Substitutions in a minibinder for a Clytia hemisphaerica protein

The target is cnidarian restricted protein from Clytia hemisphaerica: KSVELMTNTGVKVMTTTMAQAKVCKSAGQAVTYLMKRMYTLQRLANSTLSETSELGYEQLPEDETLAIQGFAICTLRNADGNLLTNAYLNHLMHSVCGQARFYLLNNKKWKVKLEEGRMR

The starting binder is: QSELERAAQEVFRQAKERIRRRAAAAGGDDSDEDVQRRIRRALRRILNRLLEIRRGRVDISSLFSLLD

Co-folded model of the target and the binder:
């Protein structure tokens, strides 16, 4: 069963993913968790948020990255609100992609399981 | 669902409707890349306003000014 991560965006996640993301303590935890649930390790490792990449990375679907950011902005309840900027949210998402590259190069696996049936 | 979430969602819903209405009047449809670009821009504007609301610079009602 799925719900929109942010209503009217068309971006859906499983209800279990939404519930877990809502109890994260920080924007970093929530963004990281959502990305690991929504995209395979390999997809993240070959991705960027930038429209262009000299290294051949593909831009993550902007509708999805914006929905993740909107979710984080609306649901964060801790002191991180004073640190939230566009640059910080983009940094968090880029950092997950970089972490994925490191894991892939070192033949490691995430502990967080991809959403069942997700094709990304 | 928080008051902030509801306001943001409603403003985005209305912004999408206005963009689609204008495109339909000009003979376009939702698959038009320009329409999708405008919808994404509207969402970015909403996110930027949400950040300002979270910082206490403006209140929630300011989201609705994005529809002008």

Every structure and binding outcome here is computed, not measured.

What does Q9M+F12R+L43A do to predicted affinity for the target? Result: It lowers it. In the binder's first helix, M9 loses glutamine's hydrogen bond to target T7, while R12 still touches target N8 and T9. In the second helix, A43 gives up most of leucine's packing against target M6 and L66. Lost hydrophobic contact may matter, but no substitution is isolated.

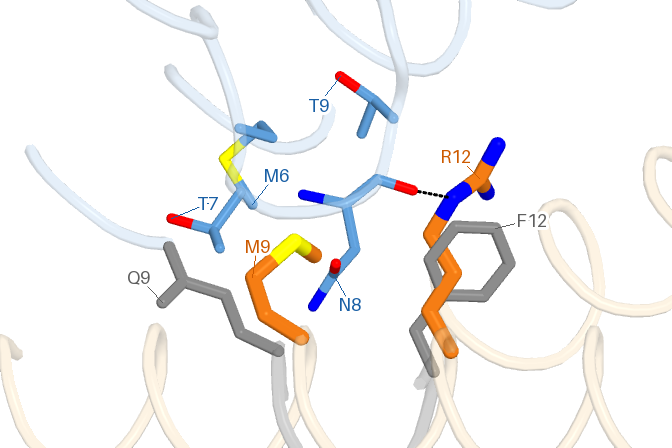
F12R and Q9M beside target M6, T7, N8 and T9, with old side chains gray, new ones orange and target residues blue. Here and below, any dashes link polar atoms that lie close in one sampled model; the text counts only contacts that most of the models share.

Does the R44H variant lose or gain predicted affinity relative to the current lead, still the starting design? Result: It loses a great deal. Binder R44, in the second helix, forms a salt bridge with target E62 and lies against L66. Histidine, shorter and mostly uncharged, probably cannot match that reach, and no reliable bound structure emerges.

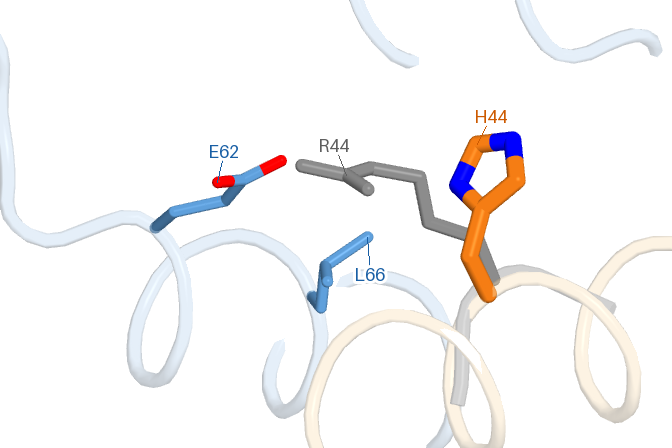
R44H with target E62 and L66.

Would one expect L47F to bind less well than the current lead? Result: Yes, much weaker binding is predicted. Binder L47 rests on L66, G70 and I73 of a target helix. The variant cannot be placed confidently, perhaps because a rigid ring fits poorly where leucine nestles over glycine.

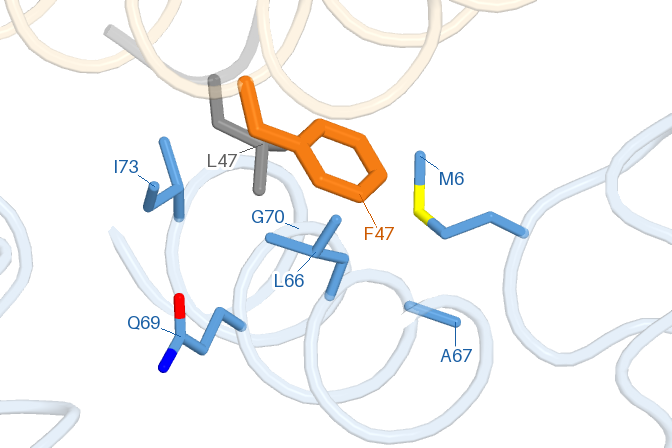
L47F with target L66, G70, I73 and their neighbors.

How does Q1P affect predicted affinity? Result: It raises it, and this variant becomes the current lead. The binder's first residue only grazes target T7 as glutamine and makes no lasting contact as proline, so the contacts do not explain the gain.

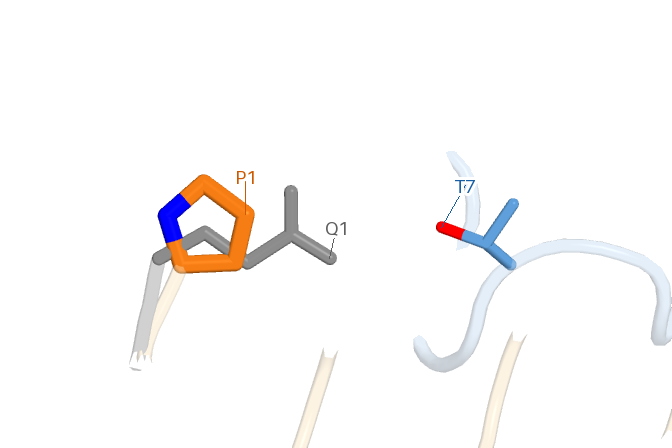
Q1P near target T7.

Is affinity predicted to rise or fall with F12M? Result: It falls. Binder F12 covers N8 and T9 in a target loop. Methionine keeps only the N8 contact, although binder K16 now also leans on N8. A broad ring seems to cover this loop better than a flexible chain.

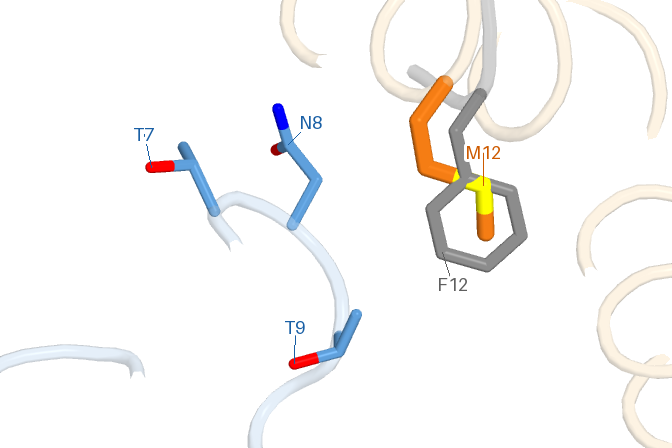
F12M with target T7, N8 and T9.

Should we anticipate weaker binding from E5Q+Q9M? Result: Yes, weaker binding is anticipated. Binder Q5 touches target C74 as glutamate does, but lacks its charge. M9 stays against target T7 without the hydrogen bond, and binder L43 loses target M6. Either substitution could be responsible.

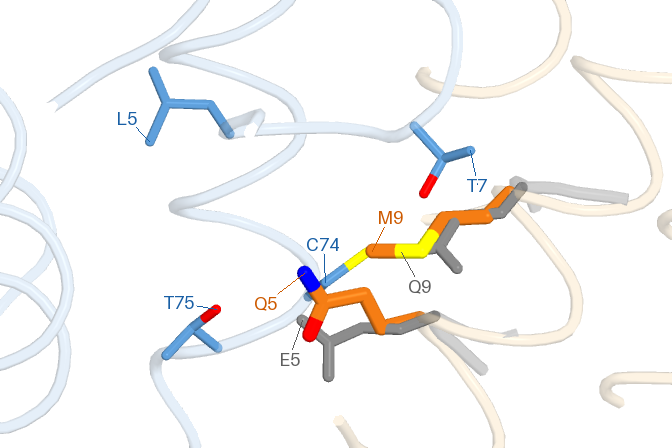
Q9M and E5Q with target L5, T7, C74 and T75.

What does F12Y+L47S+R54N do to predicted affinity? Result: It lowers it sharply, and no dependable complex is modelled. Tyrosine adds a hydroxyl to the binder ring covering target N8 and T9, and serine removes hydrophobic bulk at 47. Asparagine shortens binder R54, which hydrogen-bonds to the target backbone at I73 and L76. Their effects cannot be separated.

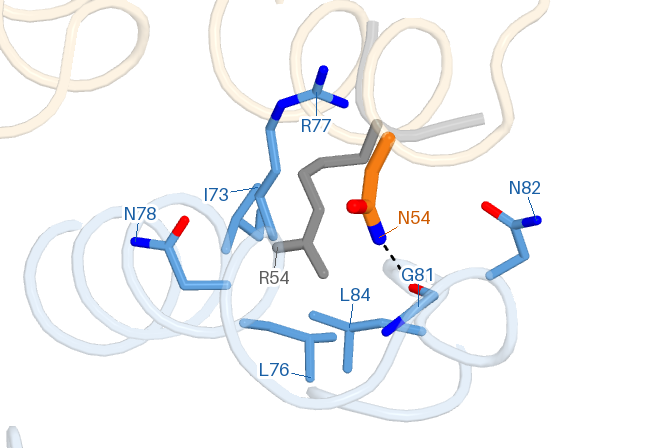
R54N with target I73, L76 and nearby loop residues.

Does L47F, now on the lead carrying P1, lose or gain predicted affinity? Result: It loses heavily. Once again the binder has no convincing placement, reinforcing the inference that the surface around target G70 suits leucine's shape.

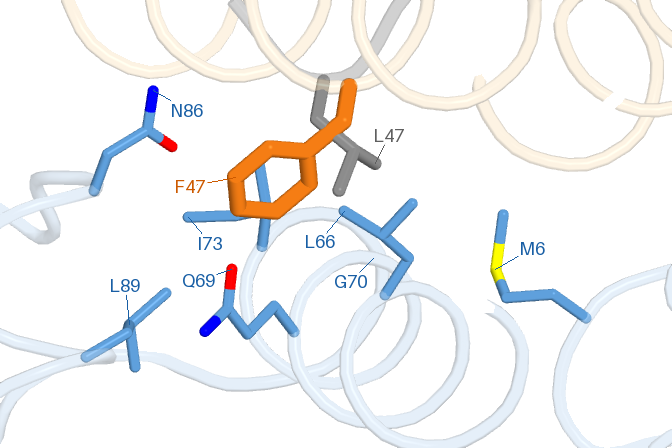
L47F with target L66, Q69, G70, I73 and their neighbors.

Would one expect R44Q+L47R to bind less well than the current lead? Result: Yes, far weaker binding is expected. Glutamine removes the binder charge that pairs with target E62, while arginine brings a charge to the hydrophobic patch at target L66 and I73. Both are plausible reasons why no trustworthy complex appears.

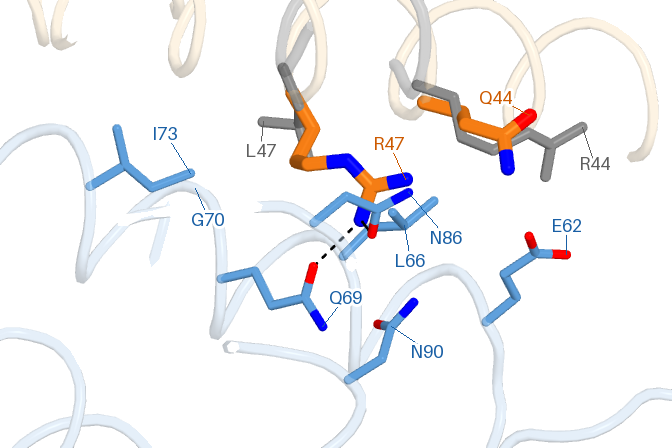
L47R and R44Q with target E62, L66, G70, I73 and their neighbors.

How does N48D+R55A affect predicted affinity? Result: It raises it greatly, and both substitutions enter the current lead. In the binder's second helix, D48 only brushes target N86, to which asparagine hydrogen-bonds, and A55 gives up arginine's bond to the target L84 backbone. Binder R54 gains packing on target I73. Removing its bulky, like-charged neighbor may help R54 settle, but the contacts hardly explain so large a gain.

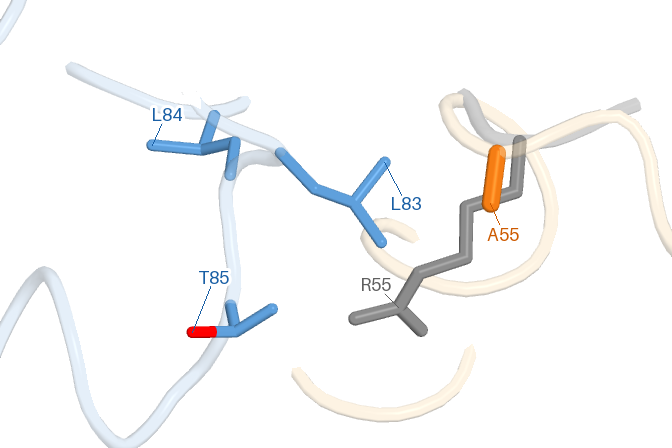
R55A with target L83, L84 and T85.

Is affinity predicted to rise or fall with Q14R+D32E+L47F? Result: It falls steeply. Binder positions 14 and 32 stay clear of the target. F47 retains most of leucine's contacts but loses target Q69, and binder L43 loses target M6. Given its two earlier showings, phenylalanine is the likeliest cause.

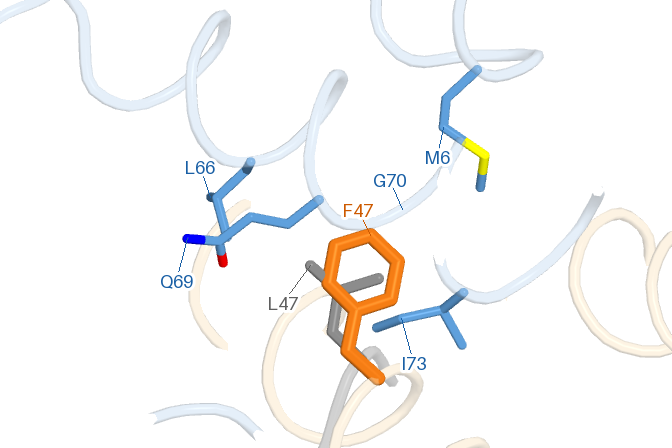
L47F with target M6, L66, Q69, G70 and I73.

Should we anticipate weaker binding from Q9S+K16Q+L51Y? Result: Yes, weaker binding is anticipated. Binder S9 trades a hydrogen bond to target T7 for a backbone bond with N8, and Q16 preserves lysine's bond to the target N8 backbone. Binder L51 sits among target I73, L84, T85 and N86. Tyrosine there adds a bond to Q69 and reaches L89 but leaves L84, while binder L47 loses target G70. The new bonds may not repay the disturbed packing.

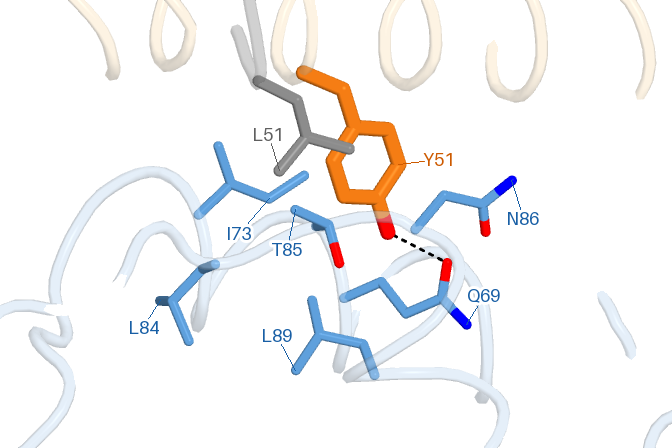
L51Y with target Q69, I73, L84, T85, N86 and L89.

What does Q9V+L50A+D59P do to predicted affinity? Result: It raises it, and all three join the current lead. Binder V9 rests on target T7 without a hydrogen bond, so that bond appears dispensable. A50 largely withdraws from target I73, and P59 lies in a binder loop with no steady target contact. Elsewhere, binder E5 gains a hydrogen bond to target T75, and binder R40 reaches target D63. Smaller side chains may let the helices reseat, though no single substitution can take the credit.

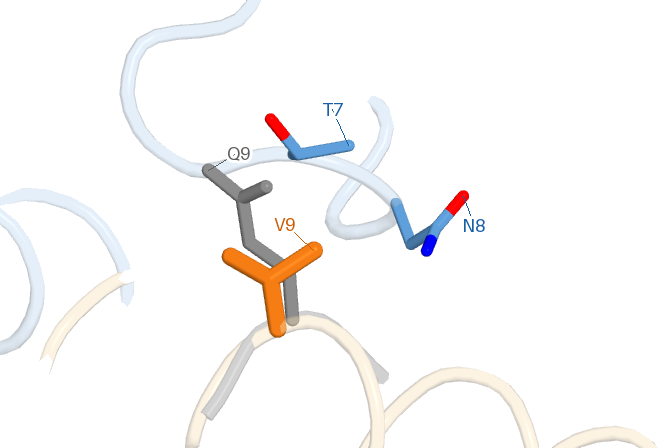
Q9V with target T7 and N8.

Does A55S lose or gain predicted affinity? Result: Neither, so the lead keeps alanine. Both small binder side chains merely skim target N82, suggesting that a hydroxyl has little to offer at this edge.

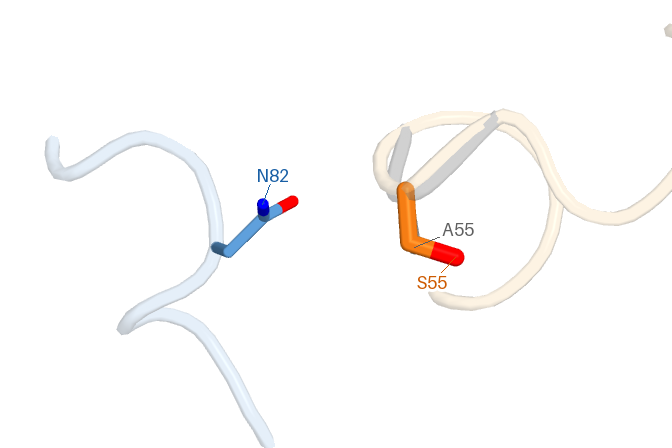
A55S near target N82.

Would one expect D48Q to bind less well than the current lead? Result: No, comparable binding is expected, and aspartate stays. In this lead, binder D48 hydrogen-bonds to target N86, which glutamine scarcely touches. Binder R44 meanwhile swaps a bond to target Q69 for a salt bridge with E62, possibly compensating. A negative charge at 48 seems unnecessary.

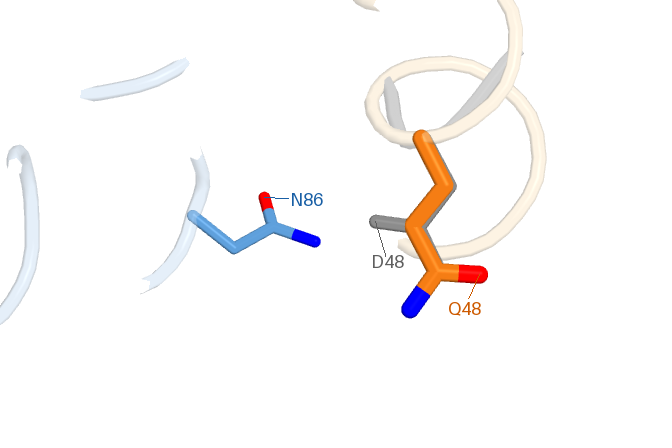
D48Q with target N86.

How does L51W affect predicted affinity? Result: It lowers it. Tryptophan keeps leucine's contacts with target L84 and T85 but loses I73 and N86. Binder L47 also leaves target I73, though it regains L66. The large ring probably disrupts the close fit around I73.

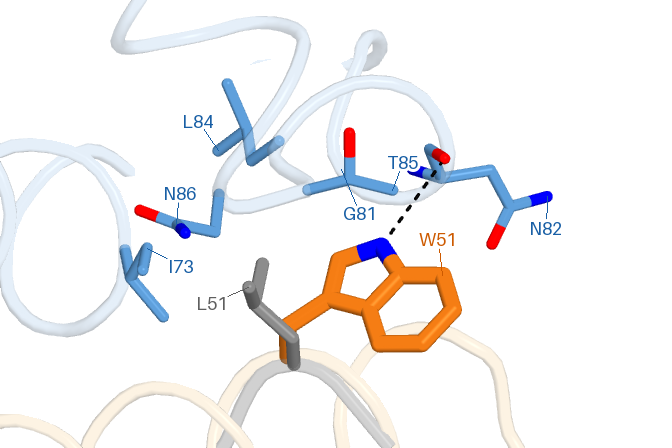
L51W with target I73, L84, T85, N86 and their neighbors.

The best design overall carries Q1P+Q9V+N48D+L50A+R55A+D59P and is predicted to bind far better than the start: PSELERAAVEVFRQAKERIRRRAAAAGGDDSDEDVQRRIRRALRRILDRALEIRAGRVPISSLFSLLD

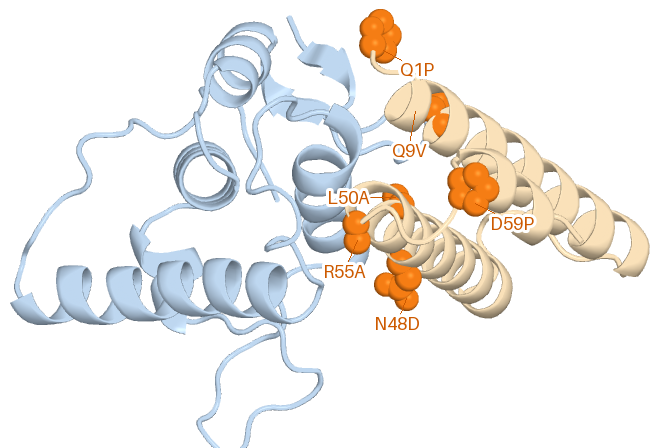
The final complex, with the target pale blue, the binder pale orange and side chains that differ from the start as orange spheres.

The predictions favor a hydrophobic center built from leucines on the binder's second helix: L47 against target M6, Q69, G70 and I73, L51 against target I73 and L84 to N86, and L43 on target M6. Long, positively charged side chains flank it. Binder R40 pairs with target E62 and D63, R44 lies on target L66 and bonds to Q69 and N86, and R54 bonds to the target backbone at I73, A79 and G81.

On the first helix, the predictions favor phenylalanine at 12 over target N8 and T9, accompanied by E5 bonding to target T75, V9 on target T7 and K16 bonding to the target N8 backbone. Small residues are accepted at binder positions 50 and 55, and either aspartate or glutamine at 48. They disfavor aromatic rings at 47 and 51, histidine at 44 and methionine at 12. Polar replacements at 47 also fare badly, though they appear only alongside other substitutions.